# A nanobody against a GIY-YIG domain

The surface this nanobody covers takes in one face of a helix, parts of neighboring strands and several loops, and it mixes aromatic side chains with acidic ones. It belongs to a GIY-YIG domain-containing protein from Nitrosotalea.

Target sequence: MSYSDWMPFNKENIGKVPIKAGVYFLGSEHETTYIGASNNIHERLEEHMNSTDVCIKGTVSFCYHETLFPEAEEEKQLTAFQYEHGRLPKCNKSK

Starting nanobody: QVQLVESGGGLVQPGRSLRLSCAASGYNLRFYRMAWYRQAPGKQRELVASIFNSFFIKYADSVKGRFTISRDNGKNTVYLQMNSLKPEDTAVYYCNVGRNSYWGQGTQVTVSS

Predicted complex (target, then binder):
Amino acid sequence: MSYSDWMPFNKENIGKVPIKAGVYFLGSEHETTYIGASNNIHERLEEHMNSTDVCIKGTVSFCYHETLFPEAEEEKQLTAFQYEHGRLPKCNKSK
Amino acid sequence: QVQLVESGGGLVQPGRSLRLSCAASGYNLRFYRMAWYRQAPGKQRELVASIFNSFFIKYADSVKGRFTISRDNGKNTVYLQMNSLKPEDTAVYYCNVGRNSYWGQGTQVTVSS
Repeated sequence: MSYSDWMPFNKENIGKVPIKAGVYFLGSEHETTYIGASNNIHERLEEHMNSTDVCIKGTVSFCYHETLFPEAEEEKQLTAFQYEHGRLPKCNKSK
Repeated sequence: QVQLVESGGGLVQPGRSLRLSCAASGYNLRFYRMAWYRQAPGKQRELVASIFNSFFIKYADSVKGRFTISRDNGKNTVYLQMNSLKPEDTAVYYCNVGRNSYWGQGTQVTVSS
């Protein structure tokens, strides 16, 4: 139903994320930079915390939403972002 | 259809306050940077304030300390609290989302000198 609030991207806050399916949003100081989906959003956010991808390493905040249909919700959110911005989030552009 | 509706403008004396609202329909503001711009007659539109989330907020130098941008995700609305208004704040105020994808119709703020 509701999305989490945005929170600082750090180990403490990622520790509060449920081991559940869902979508998540990574952000810089200025915008959402990555939208992703996983059957285990807790584990996926930990992976991003340890990422060597230069774009992902710029992440300073995140939020998430639990859903039983993470891939469909991810597609919906990426489509909406592209409609509003004329592009994908900058860290999704490599796909 | 996505719509942005500004409200809260008016005629006020210098030193008084106004609160502008930008209500959105058609999409969820939570995930987007929102901004307030203003345009005085004969001048270019200028950025006043922007908010991505509660941690990342920017203000024009001319309004720092006087204006506060905020967001109520439950109401899908962004606010601009304008305190200590000055005649130079007189303008039409617009809200905007994304990379110039959507603009509201604007709300007039007039501060009498």

All structures, and all verdicts on whether binding goes up, goes down or holds, are computed rather than measured. Numbering is sequential along each chain and follows no antibody scheme. Each trial is compared with the baseline, the best design up to that point.

## The CDR1 and CDR2 aromatics

Is binding lost with F to R at binder position 31, in CDR1?

Prediction: Yes, it declines. The phenylalanine rests against the target's Y3, F25 and C63, and its backbone hydrogen-bonds to target T32. The arginine variant cannot be placed reliably, probably because this greasy pocket suits a charge poorly.

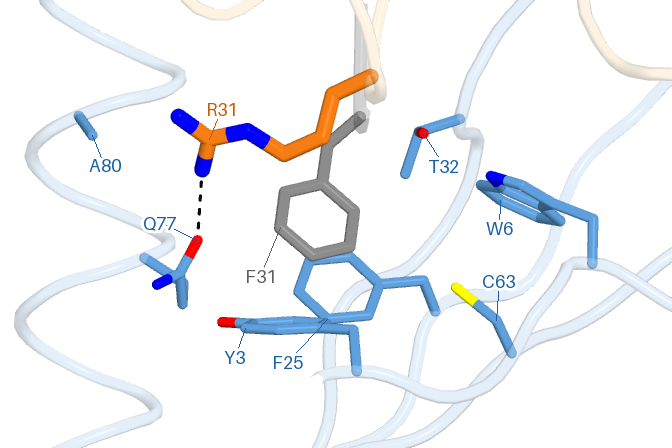
F to R at position 31 near target Y3, F25 and C63, with the old side chain gray, the new one orange and target residues blue. Each close-up shows one of several predicted models, with close polar atoms joined by dashes; the text follows the consensus of the predictions, so the two can differ.

With Y to K at position 32, does the binder hold the target differently?

Prediction: Yes, its hold weakens. The tyrosine lies on the target helix at F81, E84 and H85, whereas lysine yields no clear binding arrangement. A ring seems more useful here than a possible charge pair.

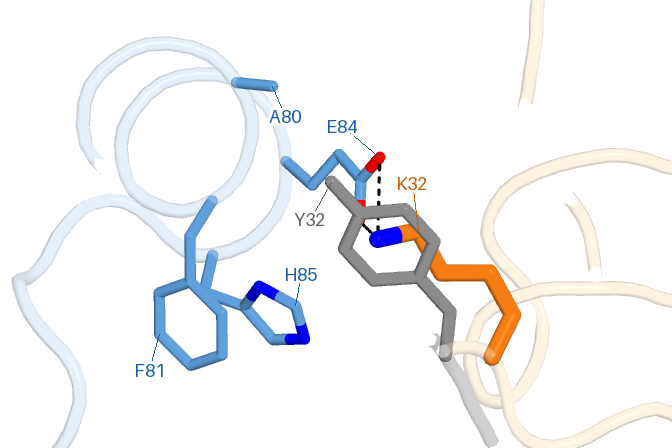
Y to K at position 32, beside target F81, E84 and H85.

Is F to L at position 56, in CDR2, worth making for tighter binding?

Prediction: No, it probably binds worse. The ring covers target E29 and V60. Leucine is hydrophobic too but may reach less far, and its complex is uncertain.

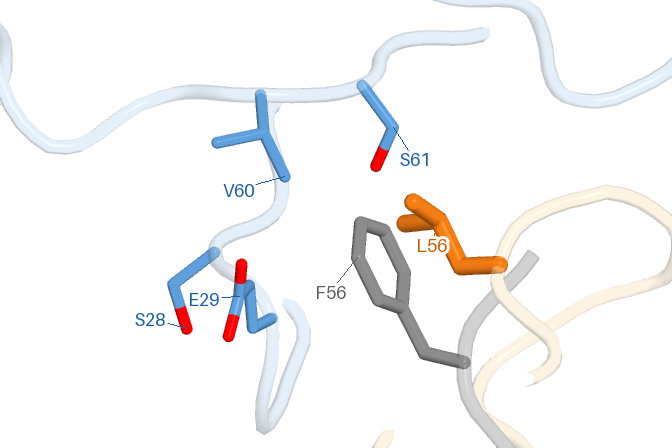
F to L at position 56, beside target E29 and V60.

Does binding rise with F to L at position 52 plus F to Y at position 55?

Prediction: No, it falls. Binder F52 nestles among target W6, G27, H30, E31 and T32, while binder F55 touches target M7 and P8. No dependable model emerges, and either replacement could be responsible.

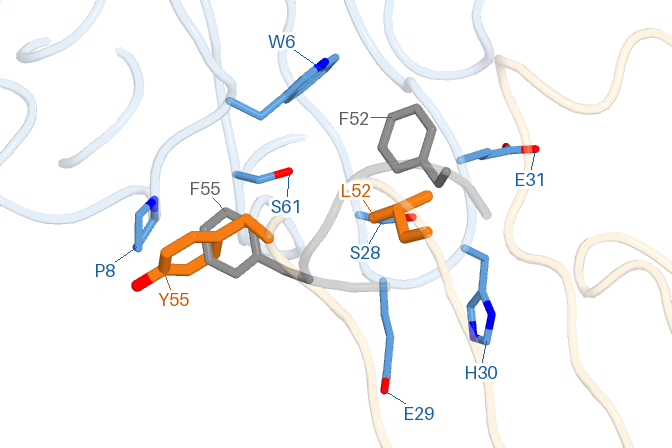
F to L at position 52 and F to Y at position 55, near target W6, P8 and H30.

Is binding preserved, improved or reduced by Y to F at position 32?

Prediction: Roughly preserved. The tyrosine's hydroxyl appears dispensable, though the variant's placement is too doubtful to confirm that the ring still meets the target helix.

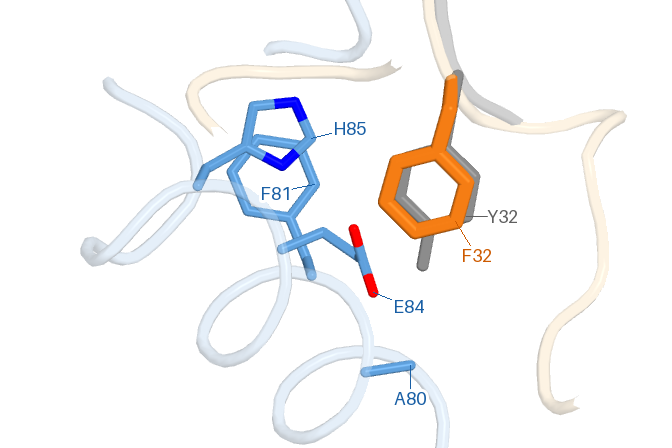
Y to F at position 32, beside target F81, E84 and H85.

Is binding lost with F to V at position 31 plus Y to W at position 32?

Prediction: No, it is gained, and this becomes the baseline. Valine keeps target Y3, F25 and the backbone bond to T32, trading C63 for W6. Tryptophan adds target A80 to the tyrosine's helix contacts. Elsewhere, binder Y27 reaches target A80, and binder V2 and R30 gain hydrogen bonds to target E84 and Y3, respectively. A smaller side chain may make room for a larger neighbor, but neither earns the credit alone.

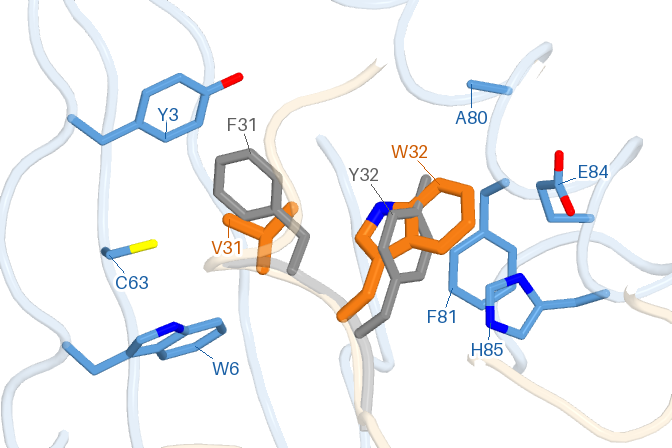
F to V at position 31 and Y to W at position 32, near target Y3, W6, A80 and F81.

## The rim of the interface

Does R to H at position 33, in CDR1, change the binder's grip?

Prediction: Yes, it loosens greatly. The arginine only grazes target H30, yet histidine leaves the docking unresolved. So slight a contact does not explain the drop.

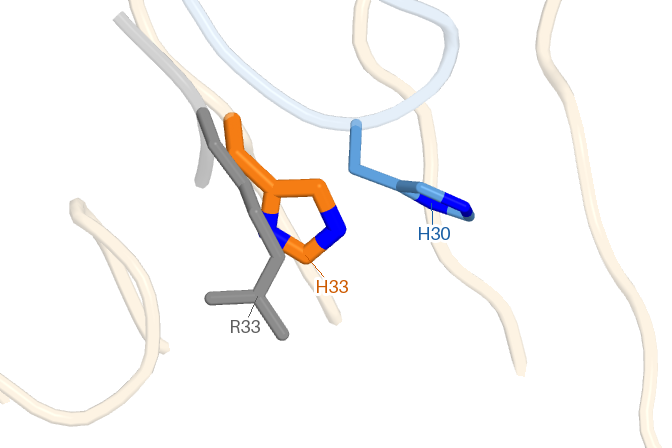
R to H at position 33, beside target H30.

Is Y to W at position 102, in CDR3, worth synthesizing?

Prediction: No, it probably binds far worse. The tyrosine now just brushes target Y83, and tryptophan gives no trustworthy complex. The bigger ring may not fit, though the contacts cannot show that.

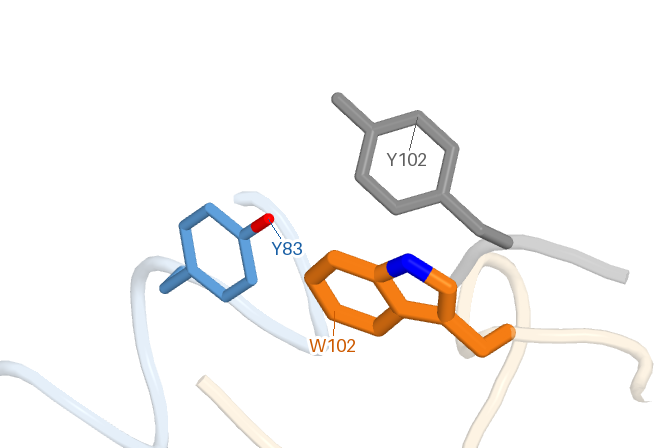
Y to W at position 102, beside target Y83.

Does binding rise after V to N at position 97, in CDR3?

Prediction: No, it falls. Valine has only marginal contact with target E84 and H85, and the asparagine variant finds no settled position. A polar side chain might disturb the nanobody's own packing.

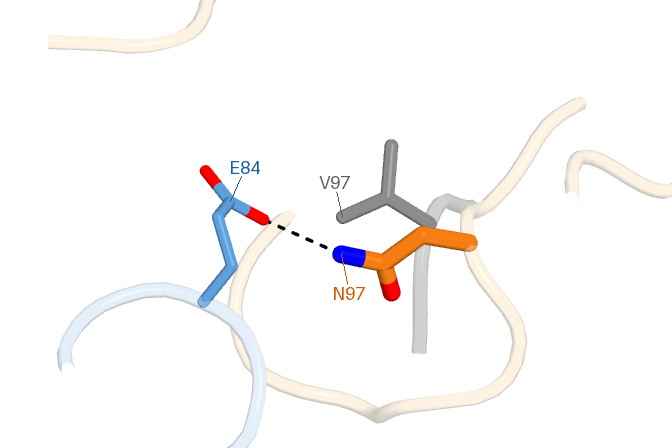
V to N at position 97, beside target E84.

Is binding preserved, improved or reduced by Y to Q at position 27, in CDR1?

Prediction: Improved, so the replacement is carried forward. Tyrosine leans on target A80, which glutamine hardly reaches. The ring is evidently unnecessary, but the contacts do not account for the gain.

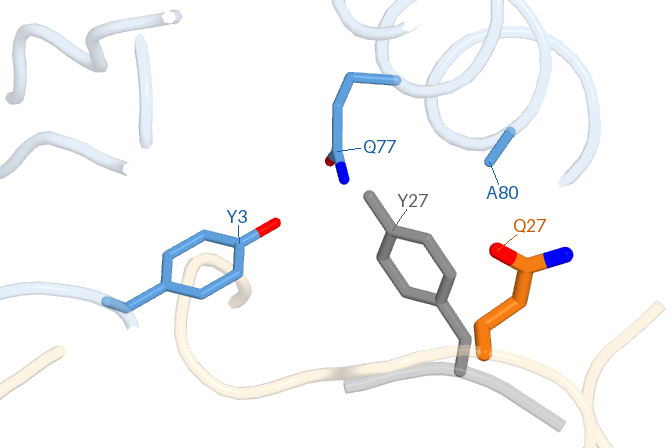
Y to Q at position 27, near target Y3, Q77 and A80.

## Across the three CDRs

Is binding lost with F to M at position 55 plus F to K at position 56?

Prediction: Yes, it declines steeply. Binder F55 covers target W6, M7 and P8, and binder F56 covers target E29 and V60. With flexible chains replacing both rings, no convincing complex forms. Lost flat packing surface is a likely cause, though the two effects cannot be separated.

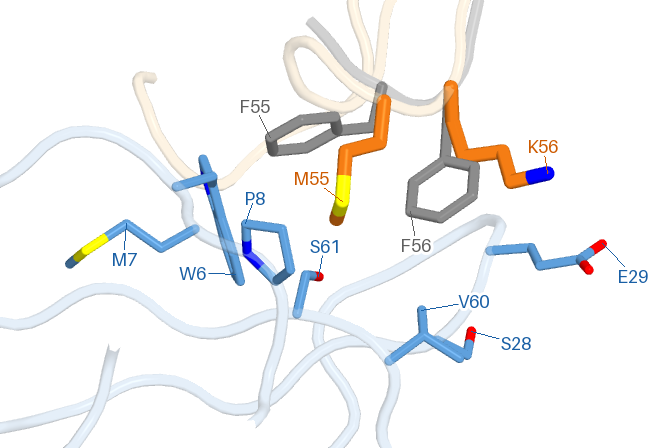
F to M at position 55 and F to K at position 56, near target W6, P8, E29 and V60.

With R to I at position 99, in CDR3, does the binder hold on differently?

Prediction: Yes, much more weakly. Arginine forms a salt bridge with target E31 and rests on H85, despite the like charge of target R87 nearby. Isoleucine, whose placement is uncertain, offers neither the charge nor the reach, which seem to outweigh that repulsion.

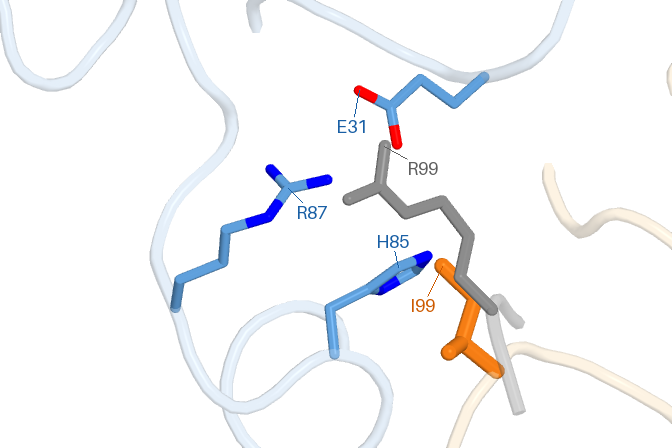
R to I at position 99, near target E31, H85 and R87.

Is V to S at position 31 worth making for tighter binding?

Prediction: No, it probably binds far worse. Valine sits among the target's aromatic Y3, W6 and F25, while serine produces no reliable fit. Together with the arginine result, this suggests the pocket wants a nonpolar occupant.

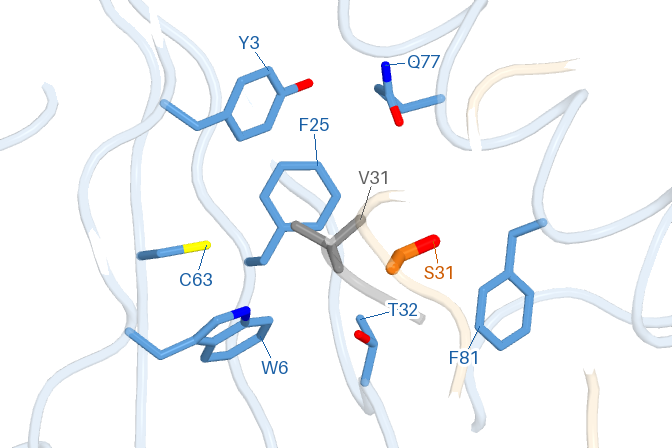
V to S at position 31, near target Y3, W6 and F25.

Does binding rise after L to I at position 29, in CDR1?

Prediction: Yes, it rises, and this is the new baseline. Neither side chain touches the target steadily, but binder R99 is no longer close to the like-charged target R87. Isoleucine may act indirectly, by adjusting how the loops sit.

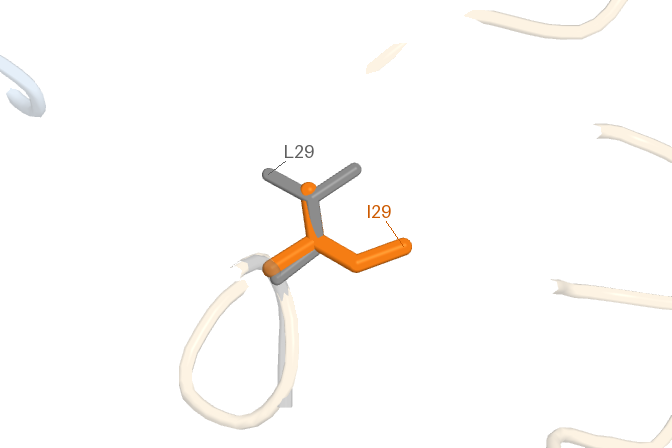
L to I at position 29, with no target residue close enough to draw.

## The hydrophobic contacts of CDR1 and CDR2

On this baseline, is binding preserved, improved or reduced by F to L at position 56?

Prediction: Greatly reduced. Leucine keeps target E29 but loses V60. Binder W32 also leaves target F81, and binder N53 loses its hydrogen bond to target S61. New contacts from binder R30 to target Y3 and binder F55 to target S61 apparently cannot compensate, so the ring may help seat the whole interface.

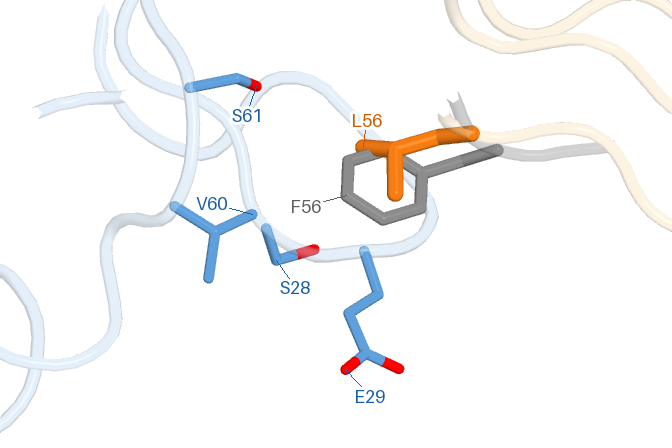
F to L at position 56, near target E29, V60 and S61.

Is binding lost with V to F at position 31 plus W to F at position 32?

Prediction: Yes, it declines. Binder F31 gains target C63 and Q77 but gives up W6, while binder F32 keeps the same helix partners. Binder Q27 gains a hydrogen bond to target E84 and binder R30 a salt bridge to target D5, but binder R99 slips off target H85. Added contacts need not mean a better fit, and neither replacement can be singled out.

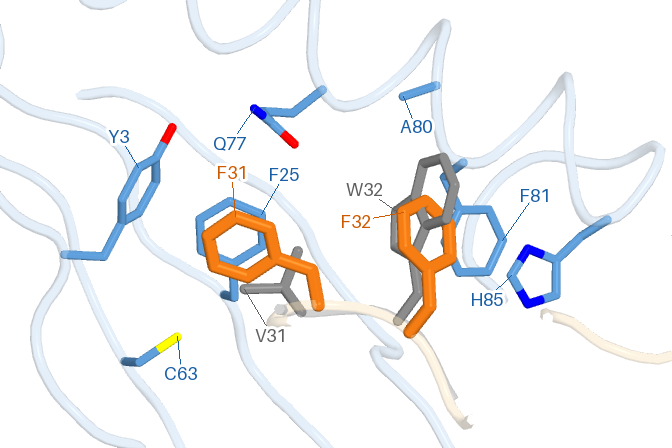
V to F at position 31 and W to F at position 32, near target Y3, F25, F81 and H85.

Does F to P at position 52 change the binder's hold?

Prediction: Yes, it weakens sharply. The phenylalanine bridges target W6 and the stretch from G27 to T32, and the proline variant has no well-defined placement. Proline probably leaves that space unfilled and may also distort CDR2.

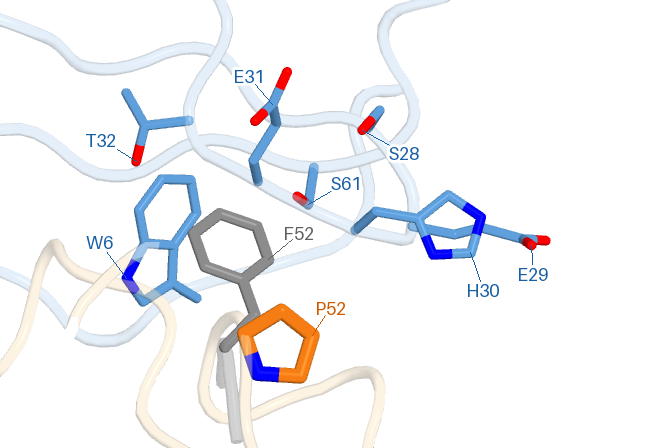
F to P at position 52, near target W6, H30, E31 and T32.

Is F to L at position 52 plus V to L at position 97 worth synthesizing?

Prediction: No, it probably binds far worse. The ring beside target W6 is removed, the valine skimming target E84 and H85 is enlarged, and the docking becomes unclear. Both designs with binder L52 fare poorly, but each carries a second replacement.

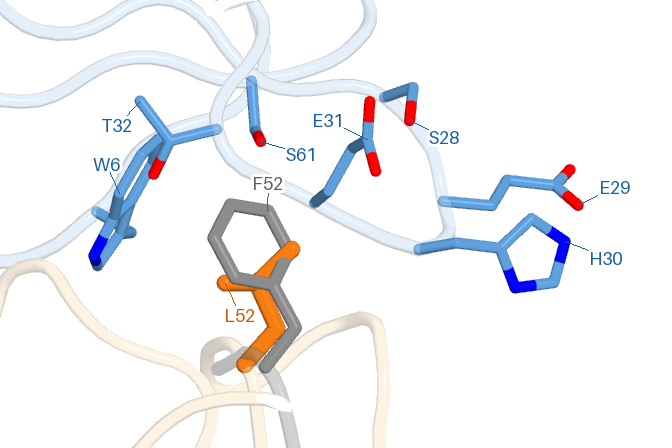
F to L at position 52, near target W6, H30, E31 and T32.

Does binding rise after F to G at position 55?

Prediction: No, it falls a long way. Glycine has no side chain to lay against target W6, M7 and P8, and no credible complex results. Lost packing and a floppier loop could both contribute.

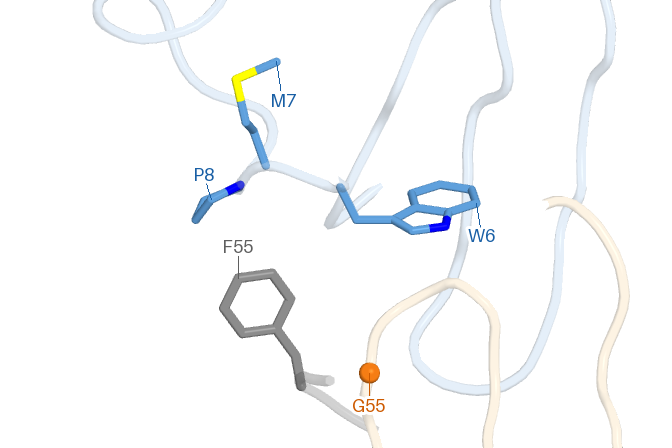
F to G at position 55, with the variant laid onto the earlier design's pose beside target W6, M7 and P8.

## What this target wants

The best design carries Y to Q at position 27, L to I at position 29, F to V at position 31 and Y to W at position 32. It is predicted to bind far better than the start, with a moderately confident interface.

Final nanobody: QVQLVESGGGLVQPGRSLRLSCAASGQNIRVWRMAWYRQAPGKQRELVASIFNSFFIKYADSVKGRFTISRDNGKNTVYLQMNSLKPEDTAVYYCNVGRNSYWGQGTQVTVSS

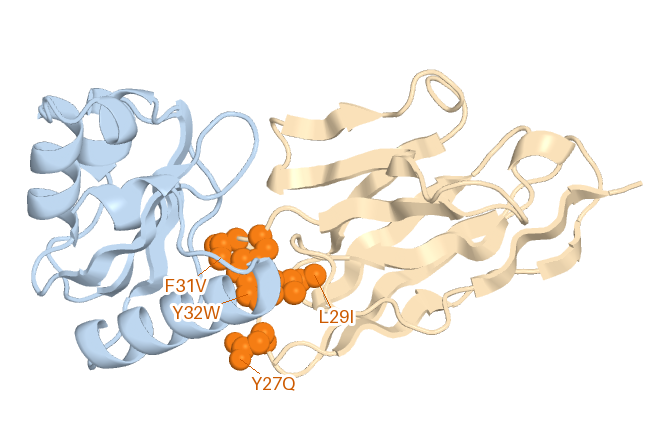
The whole final complex, with the target pale blue, the binder pale orange and side chains that differ from the start as orange spheres.

The predictions favor a nonpolar side chain at binder position 31, against target Y3, W6 and F25, next to an aromatic at binder position 32 on the target helix. Valine with tryptophan is the best pair tried. In CDR2 they favor phenylalanines: position 52 between target W6 and H30, position 55 over target W6 to P8, and position 56 on target E29 and V60. They also favor the binder's R99 near target H85 and, for less evident reasons, its Q27 and I29.

The predictions argue against charged or polar residues at binder position 31, lysine at 32, and giving up the CDR2 rings. They also discourage treating light contact as freedom to change, since the replacements tried at binder R33, V97 and Y102 all lower computed binding.